# Side-chain changes in a minibinder against phosphoglycolate phosphatase

The target is phosphoglycolate phosphatase from Bacteroidota.

Target sequence: MEHTLTKHYKAIIWDWNGTLLNDLEICIDAMNMMLHKRGYKLLEKQHYKEIFTFPVRDYYERAGFDFEKHDWETIALEFIRNYRDLIHKSLLHDRVNEVVSYFQTAGKRQFILSAMHQDFLVETISARLDPSKFEIIAGLGDHYAESKAGNAHILVDKTGLSKDRIVMIGDTIHDYEVAHETGIDCILVADGHQSKERLETTGTKVLNNLGELIDLFN

Starting binder sequence: METKKEVVERFVRALEKYFETGDLSDVKAFLAEFREENGEDATEEFVEQAYTSLFPGAVFEYLEKR

In silico complex, binder last:
Amino acid sequence: MEHTLTKHYKAIIWDWNGTLLNDLEICIDAMNMMLHKRGYKLLEKQHYKEIFTFPVRDYYERAGFDFEKHDWETIALEFIRNYRDLIHKSLLHDRVNEVVSYFQTAGKRQFILSAMHQDFLVETISARLDPSKFEIIAGLGDHYAESKAGNAHILVDKTGLSKDRIVMIGDTIHDYEVAHETGIDCILVADGHQSKERLETTGTKVLNNLGELIDLFN
Amino acid sequence: METKKEVVERFVRALEKYFETGDLSDVKAFLAEFREENGEDATEEFVEQAYTSLFPGAVFEYLEKR
Repeated sequence: MEHTLTKHYKAIIWDWNGTLLNDLEICIDAMNMMLHKRGYKLLEKQHYKEIFTFPVRDYYERAGFDFEKHDWETIALEFIRNYRDLIHKSLLHDRVNEVVSYFQTAGKRQFILSAMHQDFLVETISARLDPSKFEIIAGLGDHYAESKAGNAHILVDKTGLSKDRIVMIGDTIHDYEVAHETGIDCILVADGHQSKERLETTGTKVLNNLGELIDLFN
Repeated sequence: METKKEVVERFVRALEKYFETGDLSDVKAFLAEFREENGEDATEEFVEQAYTSLFPGAVFEYLEKR
């Protein structure tokens, strides 16, 4: 009884991009628009998941951009425009509503933590989910820290829970690093922006998709 | 003379023009001025922040805390 993950964890902190929001294809499409325009080889999904990294300039160099020929600042801003034009096509990952409802029925407190700006974050969530299912939705902006890690500390403090009762669910090594820095547990899902092989290097639990959470927590 | 809030508002207007028209001229002018006042490293961090947040408003908080 007390050994099930459902009984152990009291709070779930969700990442948005790549975890609940399936924005992988539009990120690849936005990048491929820029690569195609400049005559570079296009990214395929498998390769994208192998090279995506922070700082994102490194990811662009791995994708083939030559910043002696092209201005990084121009390319970065072009991506933002392309992404914002395409984001309406993105859907939630499969079984998101099922998993969120499972945790709600189990009495878990649920939060969203994102590097996305607060206004855009709330907009993209509200278009796809009932935001009242999340106790706090924390992006970057006026009321929160300037970084995802800073906001993780703020959220953990606001829960009033012992850190061992809180788990972060994300799709990147950065999510693991944020959780580790904050002192909370992390579960990663391989359905987002980084390959399973890369995620496994963290040593934390890696699932293939969100649906596996219900089996894991039971 | 320009407050940090006015700096961010100018950047937001430049980006809105770019989103609507495809014209980056005001954004490039902003970044050139920013680089002159703050240096190359700060400008690179500014652009990384704008990218990862997918919105310019978070850049204002970055400036406030640096």

All structures and outcomes here are computed predictions, and none has been tested experimentally.

## 1. Val59Gly

Val59Gly ranks better than the starting design and becomes the baseline. Neither valine nor glycine at this position in the binder's fourth helix keeps a lasting contact with the target, and binder Lys65 stops packing against target Glu146. The contacts do not explain the gain.

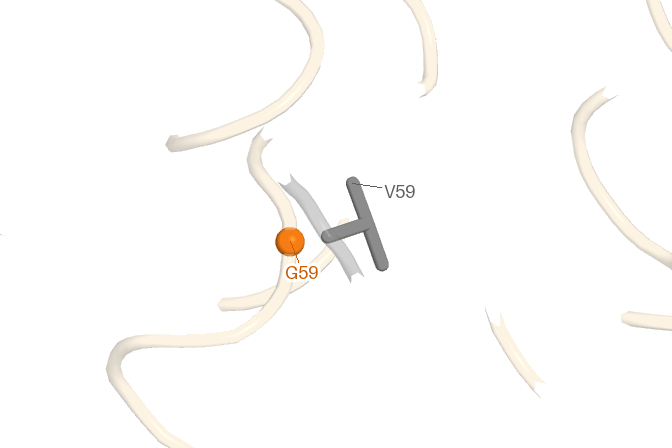
Val59Gly, with the old side chain in gray and the new residue in orange; target residues, blue in close-ups, are too distant to appear here. Only one of the repeated predictions is pictured each time, with dashes for its possible hydrogen bonds; only those that persist from model to model count as bonds in the text.

## 2. Glu48Trp

Predicted affinity is lower with Glu48Trp, and the baseline stands. In the binder's third helix, Glu48 rests against target Pro55 and hydrogen-bonds to the backbone of target Val56. Tryptophan lies against target Val56 and Trp72 without that bond, and binder Leu24, Thr52 and Phe55 all lose packing. Extra hydrophobic surface seems a poor trade for the polar anchor.

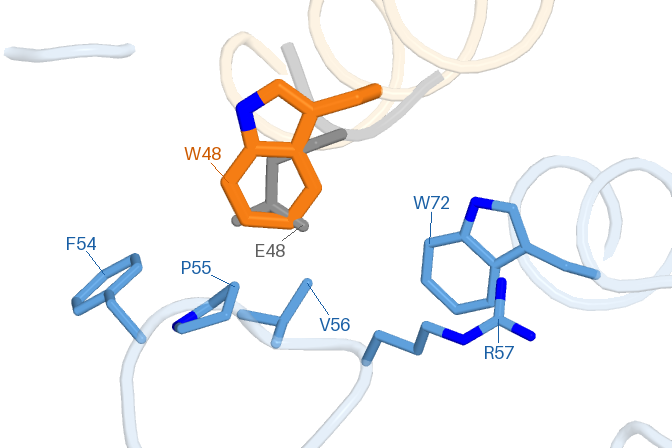
Glu48Trp beside target Pro55, Val56 and Trp72.

## 3. Tyr51Phe/Ser53Asn/Gly57Asp

The Tyr51Phe/Ser53Asn/Gly57Asp mutant ranks far worse and is dropped. In the baseline, binder Tyr51 hydrogen-bonds to target Tyr60, binder Ser53 pairs backbone to backbone with target His117, and binder Gly57 grazes the same histidine. The mutant cannot be placed reliably on the target, so its contacts are unknown and no single change can be blamed.

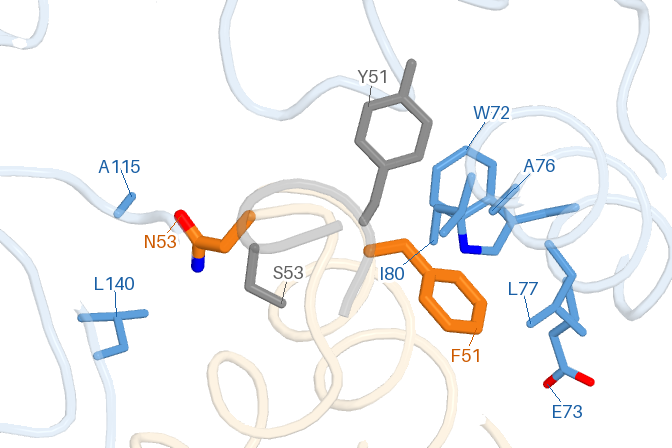
Tyr51Phe/Ser53Asn with target Trp72, Ala76, Ile80 and Ala115.

## 4. Phe55Gly/Glu61Val

Phe55Gly/Glu61Val is computed to be favorable, and both changes join the baseline. Phe55, in the loop before the binder's fourth helix, leans on target Arg84 and His117, whereas glycine only brushes target Ile80 and Arg84. Binder Glu61 touches target Ser147, while valine has no regular partner.

Lost packing does not account for an improvement. Glycine may let the loop turn more easily, or removing a carboxylate may help near target Asp142 and Glu146, but the two effects cannot be separated.

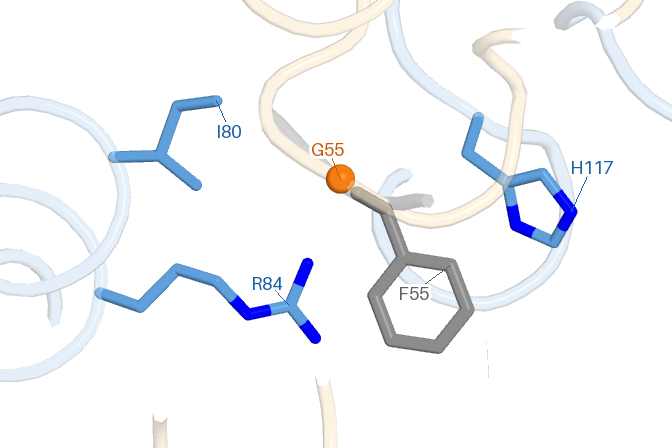
Phe55Gly near target Ile80, Arg84 and His117.

## 5. Gln49Tyr

With Gln49Tyr, predicted affinity is much lower, so glutamine stays. This third-helix residue only just reaches target Leu140, and tyrosine makes fuller contact there. However, the binder shifts, and its Leu54 leaves target Tyr83 and Phe120. Making room for the ring apparently costs more valuable packing nearby.

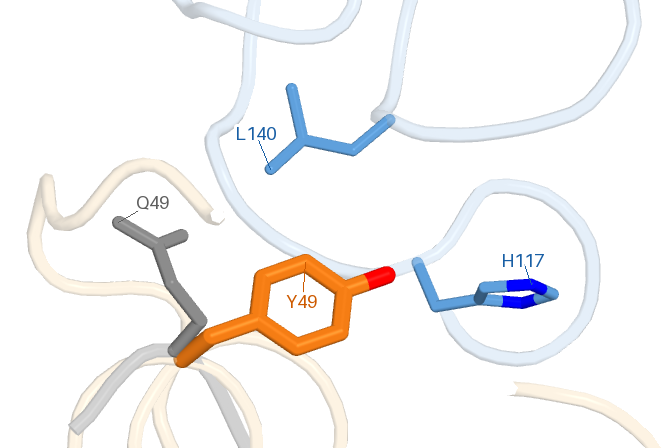
Gln49Tyr with target His117 and Leu140.

## 6. Tyr51Phe

On its own, Tyr51Phe is computed to be strongly unfavorable and is not kept. From the third helix, binder Tyr51 nestles among target Val56, Tyr60, Ala76 and Phe79 and hydrogen-bonds to Tyr60. Phenylalanine lacks the hydroxyl and ends up against target Glu73, Ala76, Leu77 and Ile80 as the binder moves. Binder Leu54 also loses target Tyr83 and its backbone bond to target Arg84. The hydroxyl probably fixes the ring in place, and the surrounding interface with it.

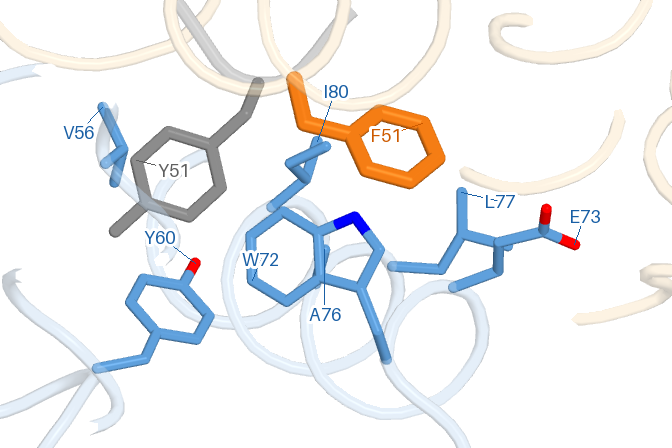
Tyr51Phe among target Val56, Tyr60, Ala76, Leu77 and Ile80.

## 7. Leu24Phe

Leu24Phe ranks worse, leaving the baseline as it is. Both side chains reach from the binder's second helix to target Thr74 and Leu77, so the larger ring finds no new partner. Binder Val61 picks up target Glu146, but binder Lys28 loses its hydrogen bond to target Thr74, perhaps because the ring crowds that spot.

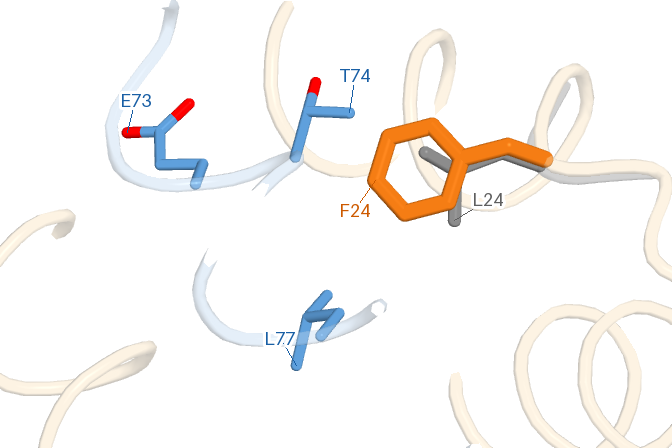
Leu24Phe next to target Glu73, Thr74 and Leu77.

## 8. Glu48His

Glu48His gives a much lower predicted affinity and is discarded. Histidine settles against target Trp72, giving up glutamate's contact with target Pro55 and its bond to the Val56 backbone. The binder moves, and its Leu24, Thr52 and Leu54 lose packing. Both rings tried here forfeit the same bond, which suggests that the site prefers a carboxylate able to accept a hydrogen bond from a backbone amide.

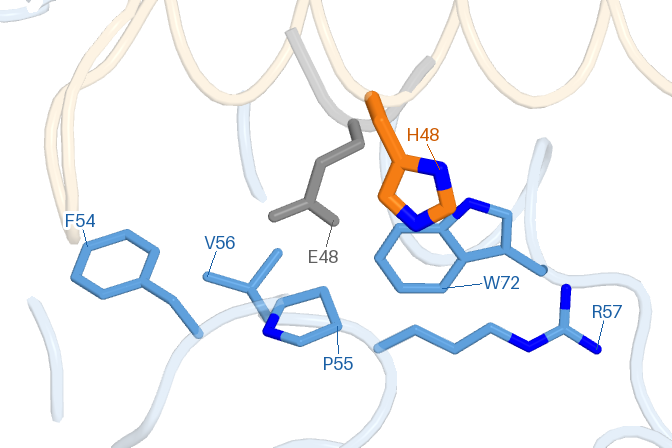
Glu48His beside target Pro55, Val56 and Trp72.

## 9. Leu54Lys/Phe60Lys

Predicted affinity is essentially unchanged by Leu54Lys/Phe60Lys, and neither change is adopted. In the binder's loop, Lys54 keeps leucine's contacts with target Tyr83 and Phe120 and the backbone bond to target Arg84, and adds target Phe79. Its long aliphatic stem plausibly stands in for leucine. In the fourth helix, Lys60 loses phenylalanine's contact with target Gly141. The changes could each be neutral or could offset one another.

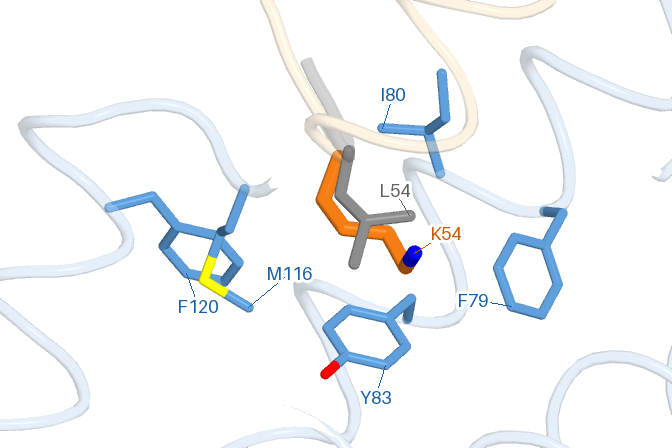
Leu54Lys with target Phe79, Tyr83 and Phe120.

## 10. Leu31Thr

The Leu31Thr mutant ranks far worse, so leucine is retained. Leu31, in the binder's second helix, lies against target Glu73; with threonine, no dependable binding arrangement emerges. Threonine is shorter, more polar and less suited to a helix, so it may disturb the binder's own fold as well as this contact.

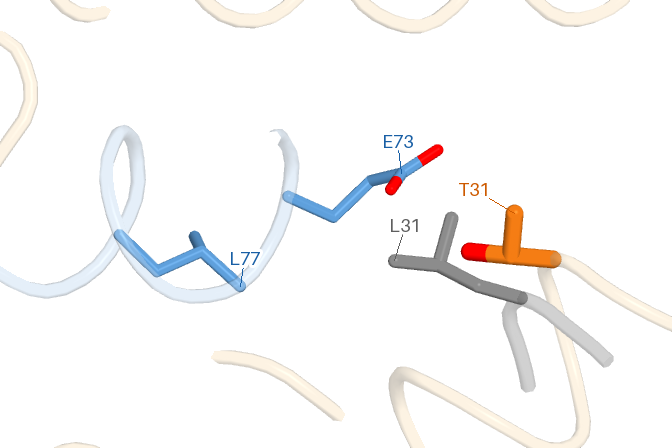
Leu31Thr near target Glu73 and Leu77.

## 11. Tyr18Glu/Arg35Tyr

Tyr18Glu/Arg35Tyr is computed to be highly unfavorable and is set aside. Tyr18, in the binder's first helix, lies along target Leu77 and Arg81, with a backbone bond to that arginine. Arg35, in the second helix, forms a salt bridge with target Glu73. The mutant's position on the target is uncertain. Losing the aromatic surface, the charge pair or both could be responsible.

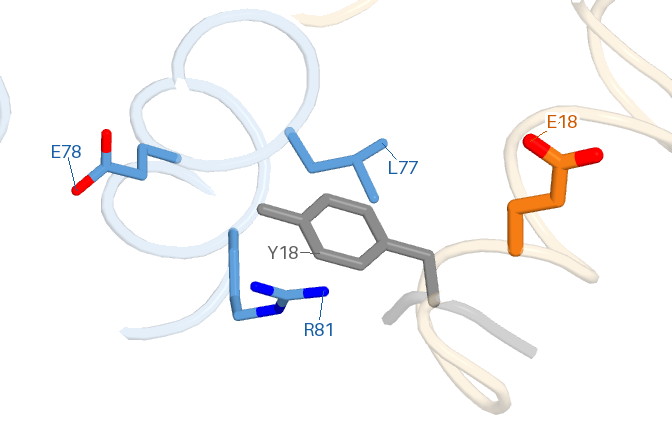
Tyr18Glu with target Leu77, Glu78 and Arg81.

## 12. Phe19Leu/Glu64His/Lys65Asp

Predicted affinity is higher for Phe19Leu/Glu64His/Lys65Asp, and all three changes enter the baseline. In the binder's first helix, Leu19 preserves phenylalanine's packing with target Ile80, Arg81 and Arg84 and its backbone bond to Arg81. Near the binder's C-terminus, His64 meets target Asp142 and Ala145, where glutamate has no lasting contact. Binder Asp65 loses lysine's faint touch on target Glu146, and binder Leu24 parts from target Thr74.

Replacing an acid with histidine beside an acidic target loop is a plausible source of the gain, although this mutant does not isolate it.

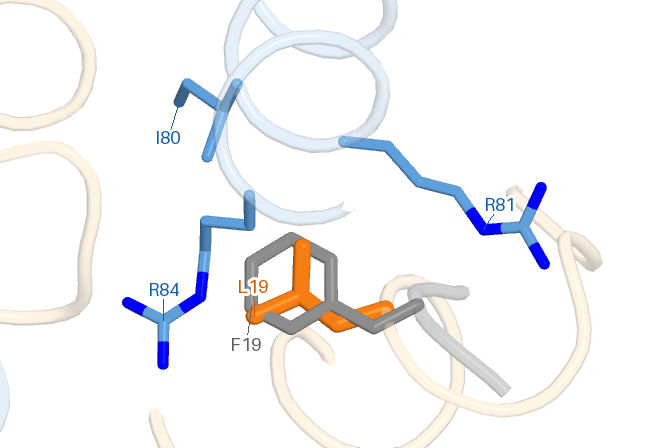
Phe19Leu beside target Ile80, Arg81 and Arg84.

## 13. Thr52Glu/Val61Ser

Thr52Glu/Val61Ser ranks worse and is not carried forward. Glu52, in the binder's third helix, touches target Phe54 just as threonine does. Binder Ser61 gives up valine's packing against target Leu140 and only skims target Glu146. Binder Phe60 reaches that leucine instead, but binder Val47, Ser53 and Leu54 lose contacts. Either polar replacement may be a poor match for a hydrophobic neighbor.

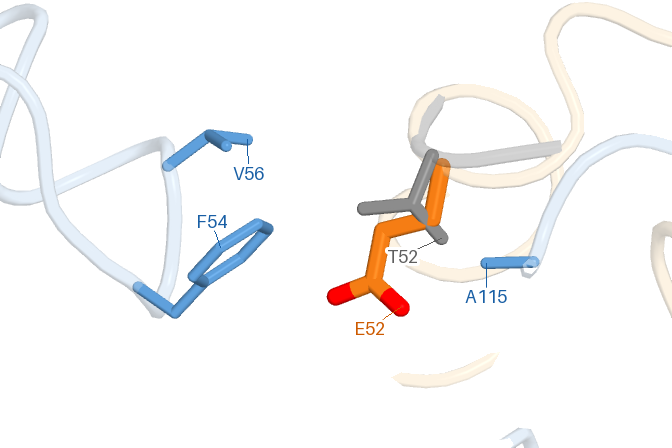
Thr52Glu with target Phe54, Val56 and Ala115.

## 14. Leu19Lys/Tyr51Phe/Leu54Phe

For Leu19Lys/Tyr51Phe/Leu54Phe, predicted affinity is far lower, and the baseline holds. Binder Lys19 gains a salt bridge to target Asp85 but loses target Ile80. Binder Phe51 has no hydrogen bond to target Tyr60, and binder Phe54 leaves target Phe79, Tyr83 and Phe120 for His117. The whole binder shifts, bringing its N-terminal residues against target Asp142 and Tyr144. Given mutant 6, Tyr51Phe likely contributes, though the other changes may too.

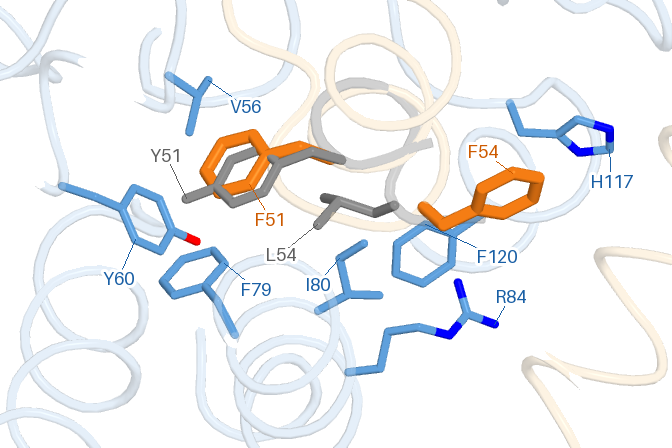
Tyr51Phe/Leu54Phe among target Tyr60, Phe79, His117 and Phe120.

## 15. Leu19Phe/Glu44Arg/Leu54Glu

Leu19Phe/Glu44Arg/Leu54Glu is computed to be unfavorable and is dropped. Binder Phe19 has the same partners as leucine. In the third helix, Glu44Arg replaces a salt bridge to target Arg57 with neighboring positive charges. Binder Glu54 keeps target Tyr83 and Phe120 but loses Phe79, and binder Ser53 no longer packs against target His117. Repulsion and a carboxylate among aromatic rings are both plausible costs.

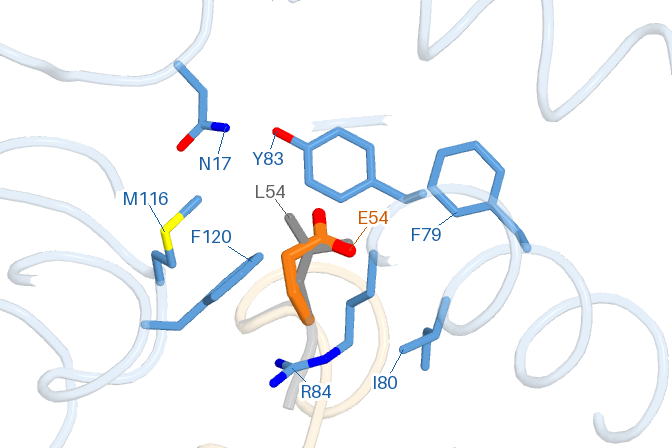
Leu54Glu near target Phe79, Tyr83, Arg84 and Phe120.

## 16. Leu19Glu/Leu54Asn/Pro56Lys

The Leu19Glu/Leu54Asn/Pro56Lys mutant ranks much worse and is rejected. Binder Glu19 retains only the backbone bond to target Arg81. Binder Asn54 still touches target Tyr83 and Phe120 but loses Phe79 and the bond to Arg84. At the start of the binder's fourth helix, Lys56 contacts target His117 as proline does. Binder Tyr18, Ser53 and Val61 also lose interactions. Removing both leucines probably weakens hydrophobic packing, and losing proline's rigidity may add to the cost.

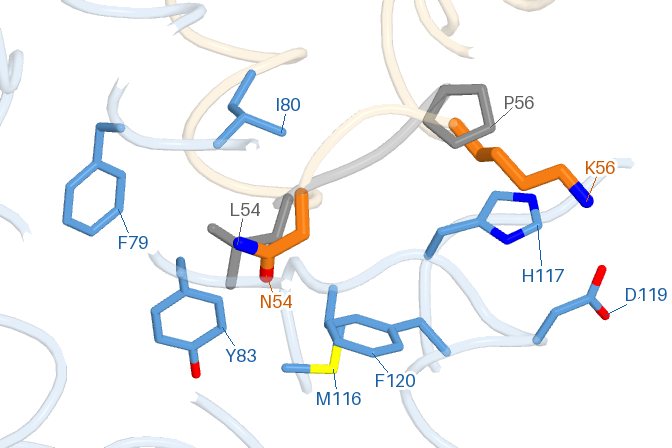
Leu54Asn/Pro56Lys with target Phe79, Tyr83, His117 and Phe120.

## 17. Leu31Phe/Arg35Gln/Leu54Ile

Leu31Phe/Arg35Gln/Leu54Ile lowers predicted affinity sharply and is not kept. The changes enlarge one binder residue lying against target Glu73, remove the charge that pairs with it, and put a β-branched side chain where leucine meets target Phe79, Tyr83 and Phe120. The resulting complex is too uncertain to read contacts from, so the cause is unresolved.

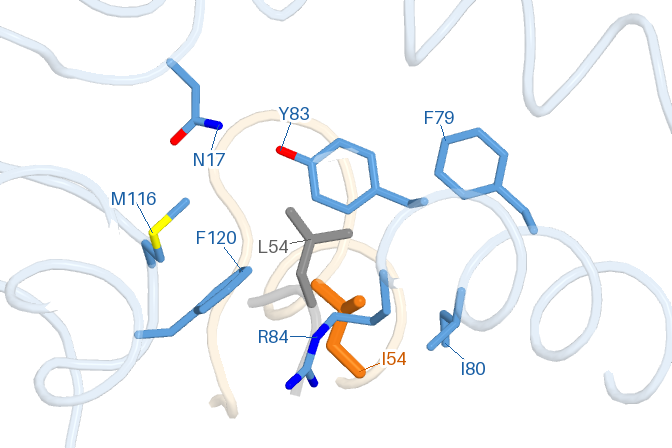
Leu54Ile beside target Phe79, Tyr83 and Phe120.

## 18. Phe60Glu/His64Glu

Phe60Glu/His64Glu ranks worse, and the baseline is unchanged. Binder Phe60 covers target His117, Gly141 and Asp142, while glutamate reaches only Gly141. Binder Glu64 exchanges histidine's contacts with target Asp142 and Ala145 for a place beside the like-charged Glu146. Binder Leu54 and Val61 also lose packing. Added negative charge appears ill suited to this acidic target loop.

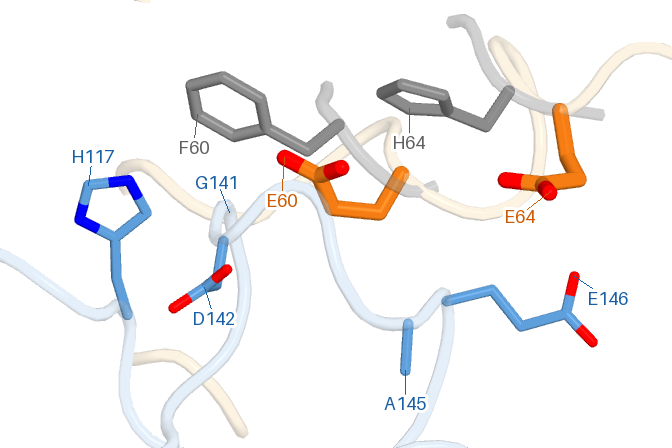
Phe60Glu/His64Glu with target His117, Gly141, Asp142, Ala145 and Glu146.

## The best design and what the target favors

Mutant 12 is the best design overall. It carries Phe19Leu/Phe55Gly/Val59Gly/Glu61Val/Glu64His/Lys65Asp and ranks far better than the start.

Final binder sequence: METKKEVVERFVRALEKYLETGDLSDVKAFLAEFREENGEDATEEFVEQAYTSLGPGAGFVYLHDR

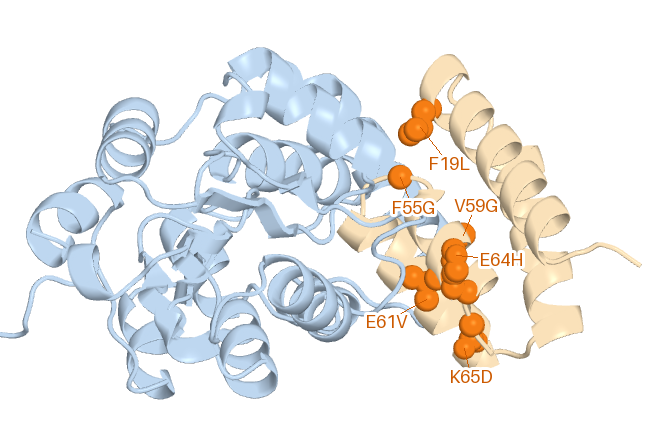
The final complex, with the target in pale blue, the binder in pale orange and side chains that differ from the start as orange spheres.

The clearest preferences come from single changes. The predictions favor tyrosine at binder position 51, with its ring in a hydrophobic patch and its hydroxyl bonded to target Tyr60, and glutamate at 48, bonded to the target Val56 backbone. They also favor leucine at binder positions 24 and 31 and glycine at 59. The rings tried at 24, 48 and 49 are all disfavored.

Combined changes give less certain guidance. They point to binder Tyr18 and a hydrophobic residue at 19 along the target helix bearing Arg81, and to salt bridges from binder Arg35 to target Glu73 and from binder Glu44 to target Arg57. Binder position 54 appears to suit an aliphatic chain against target Phe79, Tyr83 and Phe120, supplied by leucine or possibly lysine, while glycine is accepted at 55. At binder positions 60, 61 and 64, the predictions favor uncharged packing residues over glutamate, which is best kept away from target Asp142 and Glu146.